Mutating a minibinder against an ArsR-family regulator

The target is an ArsR-family DNA-binding transcriptional regulator from Alphaproteobacteria, possibly a single domain of it. The site is a mostly helical surface formed by segments near the two ends of its chain.

Target sequence: MDETSALTAFAALSNESRLRVVKALVEAGPDGLSAGEIAERLGATPSRASFHLSALADAGLVTSTKQSRSVRYAVRFEAMGGLARYLLEDCCKGNATARSCCG

The starting design is a 64-residue minibinder with three helices: SFAAFEGATKEELREFLRENREELRKAAERLARRIEGNRPLSETMRKALRTFMILVDIFLDDDD

A model of the two together, with the target as the first chain:
């Protein structure tokens, strides 16, 4: 993952509503949640929930899957791994002299 | 990159996060405190990094 993609993803996580969305999706697991279920948990309208979910999807943090009656969203686990690897690699920058990953 | 984990199973990701959990926490904390030249780290970004580590912990606990 490049720095721009990582910063975009972290910026998407810096919104309180989107944080609550991602937490709910992580807890829901691979089956995910619909925009309506997210809206209910957030106390928001379905359109506002969809807006947050679209922003998270654009940042690469969630995926959407169309089932016959609805769209379901789930955390994209590759994104979590990519961000984690970015933190480990960026901090160290492949630098053997980094003091236990920059300190 | 995201591509580095493309196609990885959920369990492969869990093992990676579990094996590196403490180093991830240290790296996130160092990055949250770091100020880089023309790219200032905002309080919002520090919150995002702490939030990411909370999500990692939820992911590891919830799937046990």
């Amino acid at each position: 993952m490049d720095e721009t993609s990582a910063l975009t993803a972290f910026a998407a996580l810096s919104n309180e509503s989107r944080l609550r969305v991602v937490k709910a999706l992580v807890e829901a697991g691979p089956d995910g949640l619909s925009a309506g279920e997210i809206a209910e948990r957030l106390g928001a309208t379905p359109s506002r929930a969809s807006f947050h979910l679209s922003a998270l999807a654009d940042a690469g943090l969630v995926t959407s899957t169309k089932q016959s009656r609805s769209v379901r969203y789930a955390v994209r686990f590759e994104a979590m791994g990519g961000l984690a690897r970015y933190l480990l690699e960026d901090c160290c920058k492949g630098n053997a002299t980094a003091r236990s990953c920059c300190g | 990159s995201f591509a580095a984990f493309e196609g990885a199973t959920k369990e492969e990701l869990r093992e990676f996060l579990r094996e590196n959990r403490e180093e991830l926490r240290k790296a996130a904390e160092r990055l949250a405190r770091r100020i880089e030249g023309n790219r200032p780290l905002s309080e919002t970004m520090r919150k995002a990094l702490r939030t990411f580590m909370i999500l990692v912990d939820i992911f590891l606990d919830d799937d046990d």

All structures here are models, and every gain, loss or preservation of binding is judged by computation, not measured. Each trial mutates the best binder so far, the incumbent, and is compared with it.

Trial 1, E23D, is computed to be neutral, so the starting design remains the incumbent. Glu23, in binder helix 2, only grazes target Leu88, and the shorter aspartate does the same with the same charge.

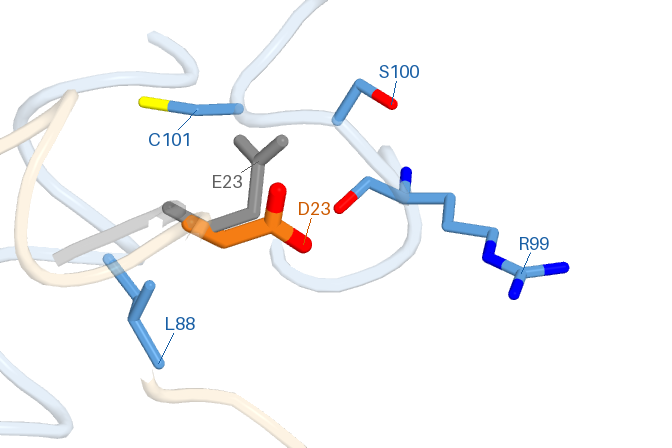
E23D near target Leu88, with the old side chain gray, the new one orange and target residues blue. Dashes in these pictures mark polar contacts in a single prediction; only those that persist from model to model count as bonds in the text.

In trial 2, F5L/L17F is predicted to bind more tightly and becomes the incumbent. In helix 1, Leu5 keeps the phenylalanine's contacts with target Gly81 and Arg85 but lets go of Glu78. Position 17, in helix 2, just brushes target Ala84 before and after. Meanwhile binder Phe2 leaves target Met1, Gly60 and Ala79 for Arg85, Leu88 and Glu89. Helix 1 may be better seated, though neither mutation can be credited alone.

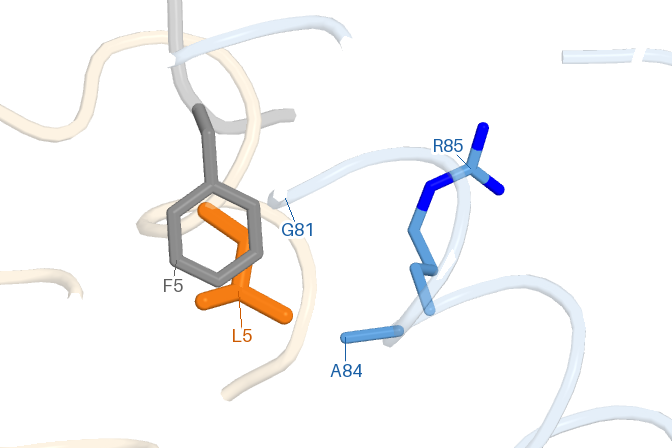
F5L beside target Gly81, Ala84 and Arg85, with the old binder overlaid on the new pose.

Trial 3, M45A, leaves predicted binding about the same and is not kept. Met45, in helix 3, rests against target Leu7, while alanine makes no lasting contact. That hydrophobic touch seems dispensable.

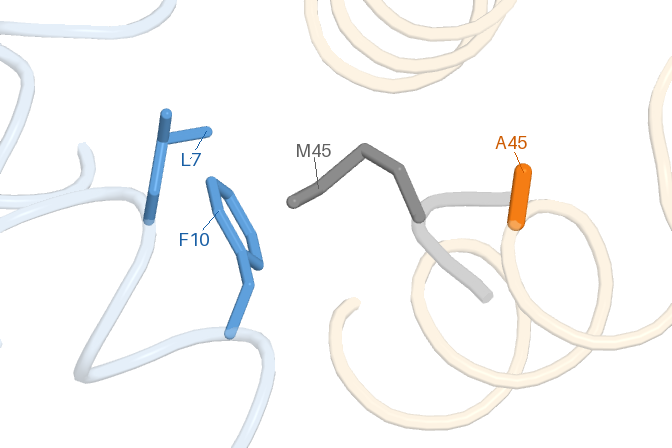
M45A with target Leu7 and Phe10.

Trial 4, L5K/F52N, is computed to be strongly unfavorable. The complex can no longer be modelled reliably, so there are no new contacts to read. In the incumbent, Leu5 lies against target Gly81 and Arg85, and Phe52 of helix 3 sits among target Phe10, Leu83, Ala84 and Leu87. Asparagine would be small and polar for that greasy patch, and lysine would bring positive charge near Arg85. Either could be responsible.

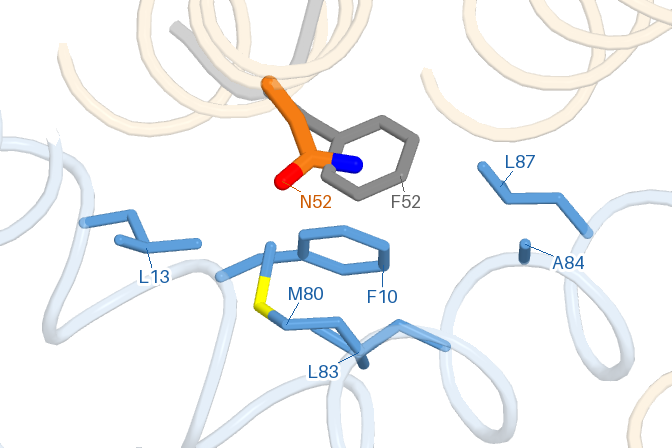
F52N with target Phe10, Leu83, Ala84 and Leu87.

For R34K/M45W/K47H, trial 5, the predicted effect is neutral and the incumbent stands. Lys34, in helix 2, retains the arginine's salt bridge to target Asp90 but not the one to Glu3. Trp45 adds target Phe10 to the Leu7 contact, and His47 lies against target Ser14 as lysine did. With alanine also tolerated, position 45 appears indifferent to size.

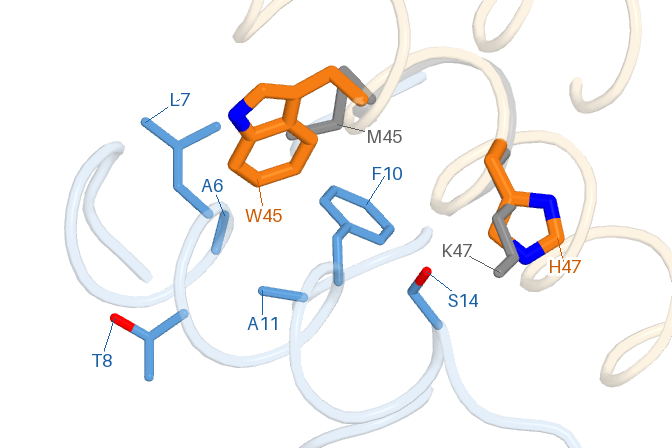
M45W and K47H near target Leu7, Phe10 and Ser14.

Trial 6, A8Y/R34E, is predicted to bind more weakly. In the loop after helix 1, Tyr8 lies against target Phe77 and Glu78, where alanine only skimmed Phe77. Glu34 forfeits the salt bridges to target Glu3 and Asp90 and makes only glancing contact with Thr97, Arg99 and Ser100. Reversing the charge beside acidic partners is a plausible cause, but binder Phe2 also loses its hold on the target.

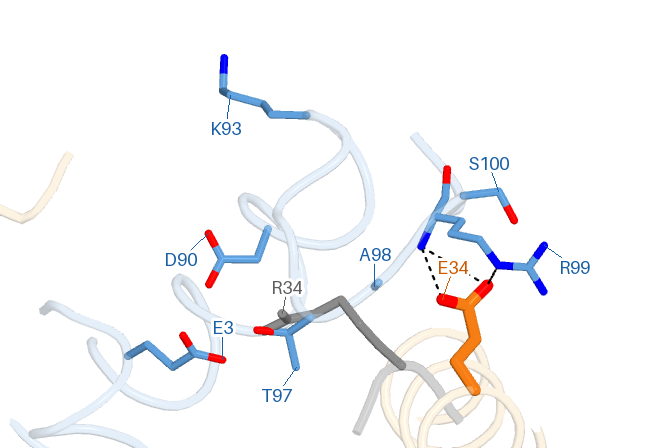
R34E with target Glu3, Asp90, Thr97, Arg99 and Ser100.

Trial 7 changes helix 2 with K10F/F16L/R30V, and the result is computed to be unfavorable. Binder Lys10 hydrogen-bonds to the backbone of target Val26 while lying along Val26 and Phe77. Phenylalanine keeps Phe77 and reaches Gly29 and Pro30, but cannot donate that bond. Leu16 falls short of target Leu88, which Phe16 touched, and Val30 trades target Cys91 for Cys101. Any of these losses might contribute.

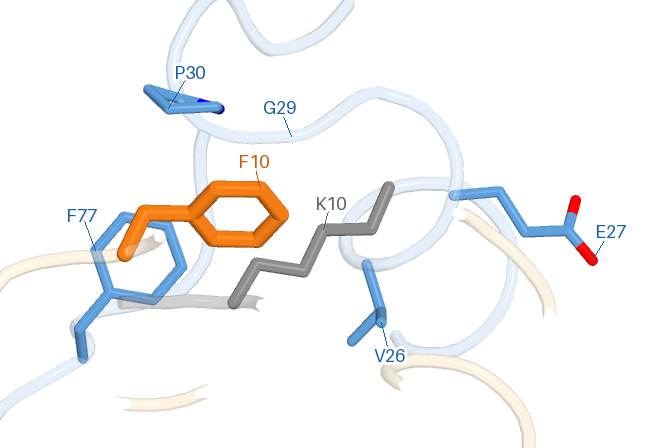
K10F with target Val26, Gly29, Pro30 and Phe77.

A8L/L24M/A48L, in trial 8, is predicted to bind more weakly. Leu8 gains contact with target Phe77 and Glu78, Met24 in helix 2 keeps leucine's partners Ala84 and Leu88, and Leu48 in helix 3 extends from target Phe10 to Ala11 and Ser14. Elsewhere, binder Phe2, Arg30 and Ile54 lose target Leu88, Cys91 and Leu19, respectively. The added bulk may disturb the fit around it.

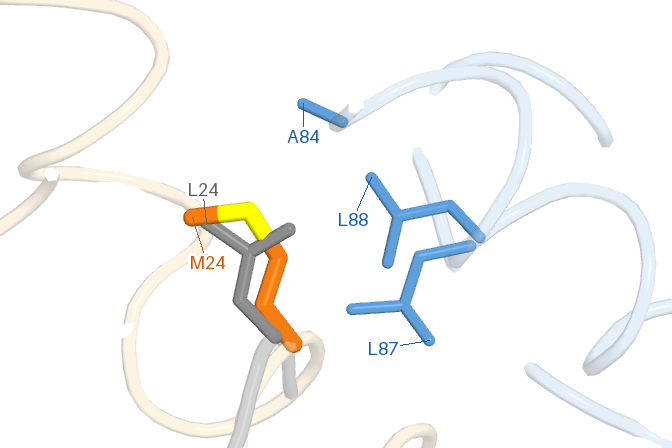
L24M with target Ala84, Leu87 and Leu88.

Trial 9, L24Y, is computed to be neutral and is not carried forward. Tyrosine keeps target Ala84 and Leu88, adds Leu87 and hydrogen-bonds to the Ala84 backbone. The binder shifts, however, and Phe2 and Leu5 give up contacts while new ones form nearby. The gains and losses may simply cancel.

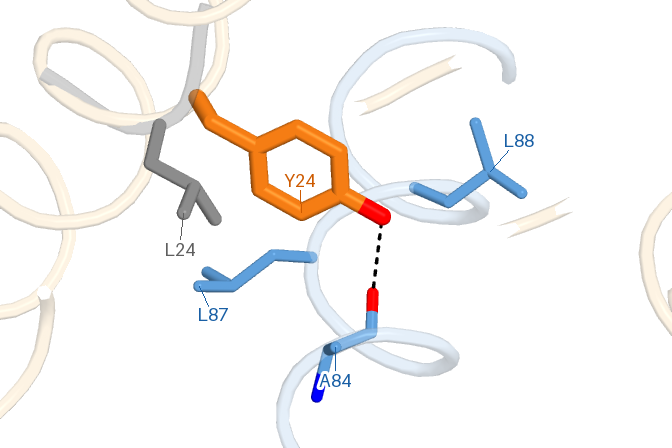
L24Y with target Ala84, Leu87 and Leu88.

In trial 10, K10L/R30H/R34S is computed to be unfavorable. Leu10 holds target Phe77 but loses Val26 and its backbone hydrogen bond. His30 moves from target Cys91 to Thr97, and Ser34, short and uncharged, has no stable partner in place of Glu3 and Asp90. Together with trials 6 and 7, this suggests that the long basic side chains of helix 2 matter, without isolating any one.

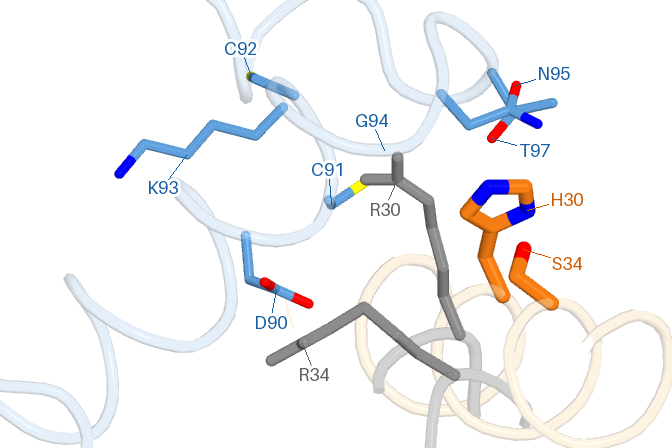
R30H and R34S near target Asp90, Cys91 and Thr97.

With K47R, trial 11, predicted binding is essentially unchanged, and the incumbent stays. Arginine meets target Ser14 just as lysine and histidine did, so this helix 3 position seems permissive.

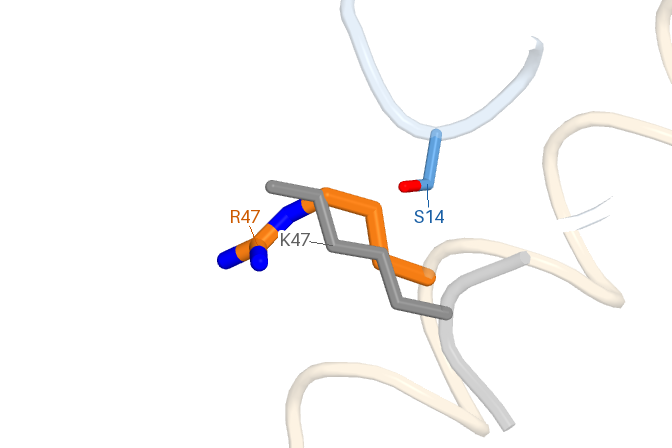
K47R beside target Ser14.

Trial 12, F2L/L13V/A27S, is predicted to bind more weakly. Leu2 retains only target Leu88, dropping Arg85 and Glu89. In helix 2, the shorter Val13 keeps target Phe77 but no longer reaches Met80. Ser27 stays against target Leu87 and adds a hydrogen bond to its backbone. Thinner hydrophobic packing may outweigh that bond.

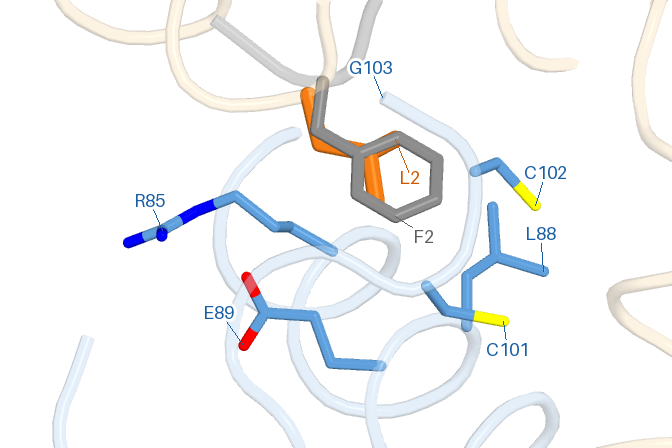
F2L near target Arg85, Leu88 and Glu89.

For trial 13, L24Y/R30W/L31N, much weaker binding is predicted. Tyr24 makes the same contacts as in trial 9, where it was neutral alone, so suspicion falls on the other two helix 2 mutations. Trp30 loses target Cys91 and finds no replacement. Asn31 abandons target Leu87 and only brushes Cys91, probably because a polar amide is a poor substitute for leucine against a hydrocarbon side chain.

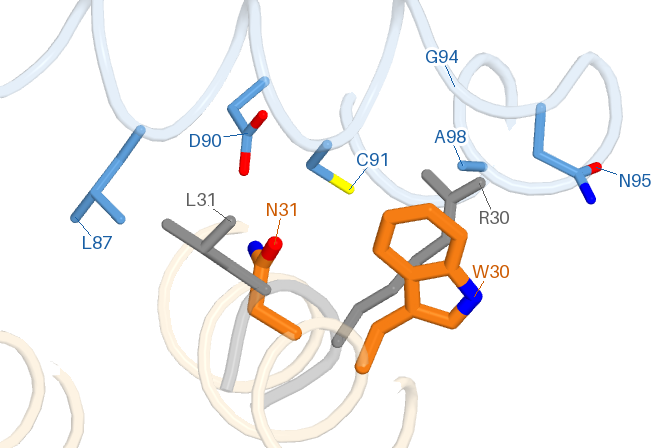
R30W and L31N near target Leu87 and Cys91, with the old binder overlaid on the new pose.

Trial 14, F59W, is computed to be strongly unfavorable. Phe59, in helix 3, nestles among target Val26, Phe77 and Met80. Tryptophan keeps Phe77 and Met80 but loses Val26, and binder Lys10 loses Val26 too, hydrogen bond included. Since this is a single mutation, the inference is fairly direct: the larger ring seems not to fit without displacing its neighbors.

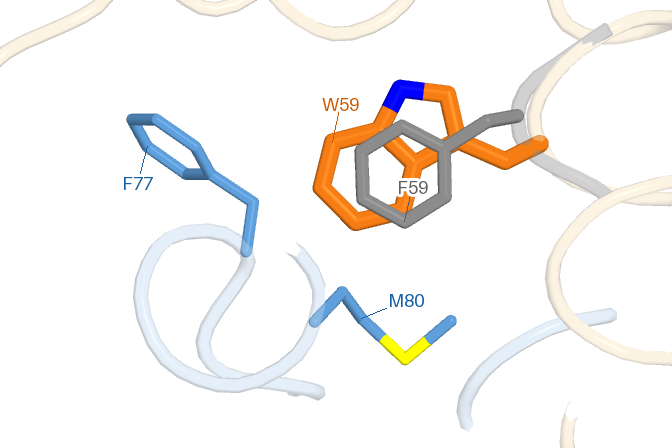
F59W with target Phe77 and Met80, with the old binder overlaid on the new pose.

In trial 15, A8M/T44P/T51A is computed to be favorable and becomes the incumbent. Met8 skims target Phe77 as alanine did, and position 44 has no lasting target contact before or after. Ala51, in helix 3, keeps target Leu13 and releases Leu19. Elsewhere, binder Ala27 gains target Cys91 and binder Asp62 gains Val26. The mutated residues' own contacts do not explain the gain. Proline might steady the start of helix 3, but that is conjecture.

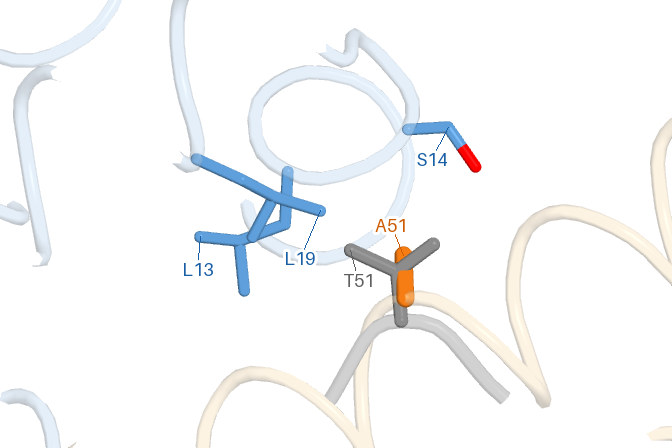
T51A with target Leu13, Ser14 and Leu19.

Trial 16, L24I/D62M, is predicted to bind much more weakly. Ile24 still touches target Ala84 and Leu88, while Met62, in the binder's tail, leaves Val26 for Phe77. The binder moves, losing Lys10's hydrogen bond to target Val26 and Leu31's contact with target Tyr86. Either the beta-branched isoleucine in a helix or the newly hydrophobic tail could drive that shift.

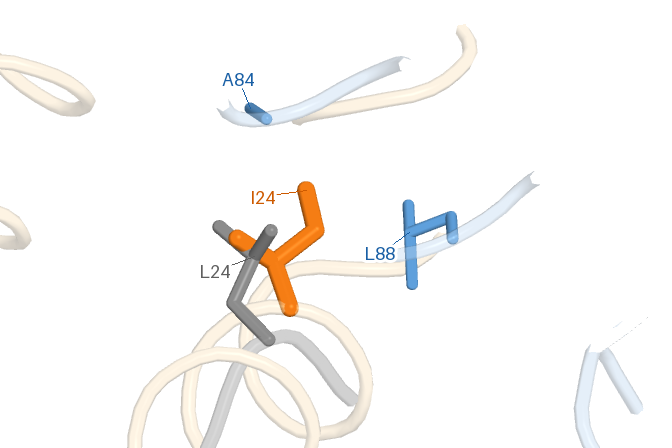
L24I with target Ala84 and Leu88.

Trial 17, F2L, is predicted to bind more tightly and becomes the incumbent. In the design from trial 15, Phe2 no longer holds any steady contact, whereas Leu2 settles against target Leu88 and Glu89. Binder Leu5 gains target Ala84, Glu6 gains Gly82, and Lys47 hydrogen-bonds to the backbone of target Ser14. Leucine probably lets helix 1 lie more snugly. The same mutation was part of the weaker design in trial 12, so that loss may reflect its companions or the different background.

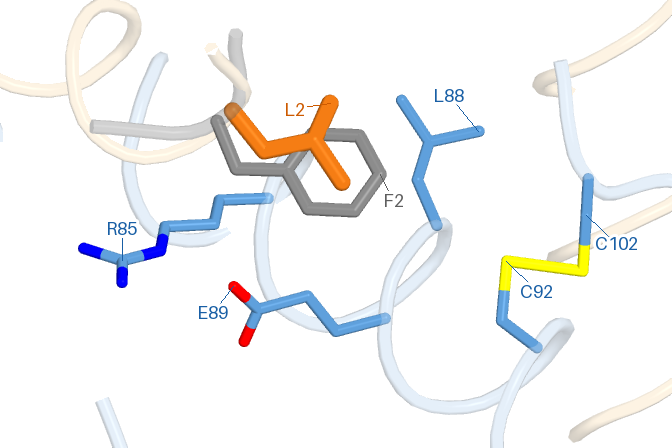
F2L with target Arg85, Leu88 and Glu89.

That design is the best overall. It carries F2L/F5L/A8M/L17F/T44P/T51A, has a confidently modelled interface and is predicted to bind much more tightly than the start.

Final sequence: SLAALEGMTKEELREFFRENREELRKAAERLARRIEGNRPLSEPMRKALRAFMILVDIFLDDDD

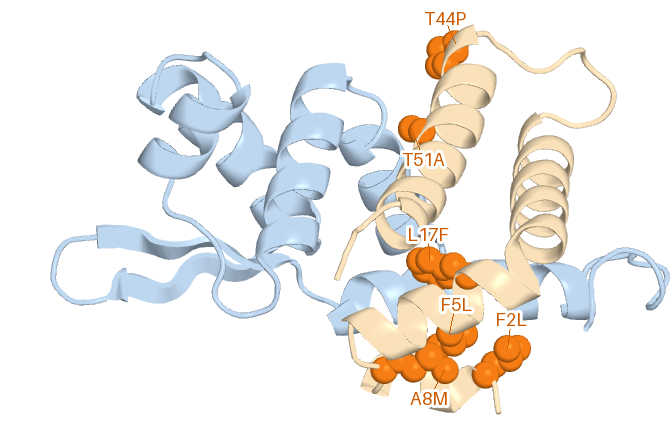
The final complex, with the target pale blue, the binder pale orange and side chains that differ from the start as orange spheres.

For this target, the predictions favor a well-fitted hydrophobic core with polar contacts at its rim. Binder Phe52 covers target Phe10, Leu83 and Leu87, and Phe59 fits among Val26, Phe77 and Met80. Binder Leu2, Leu5, Leu13, Phe16, Leu24 and Leu31 supply nonpolar surface along the target helix running from Phe77 to Cys91. At the rim, the favored designs keep Lys10 to bond with the target's Val26 backbone, Arg30 against Cys91, and a positive residue at 34 facing Asp90. Binder positions 23, 45 and 47 tolerate the substitutions tried.

The clearest thing to avoid is tryptophan at 59. On weaker evidence, because the mutations came in groups, the predictions also disfavor polar residues at binder positions 5, 31 and 52, the loss of basic side chains at 10, 30 and 34, and the L24I/D62M pairing. Extra contacts from a bigger side chain are not enough if established ones give way elsewhere.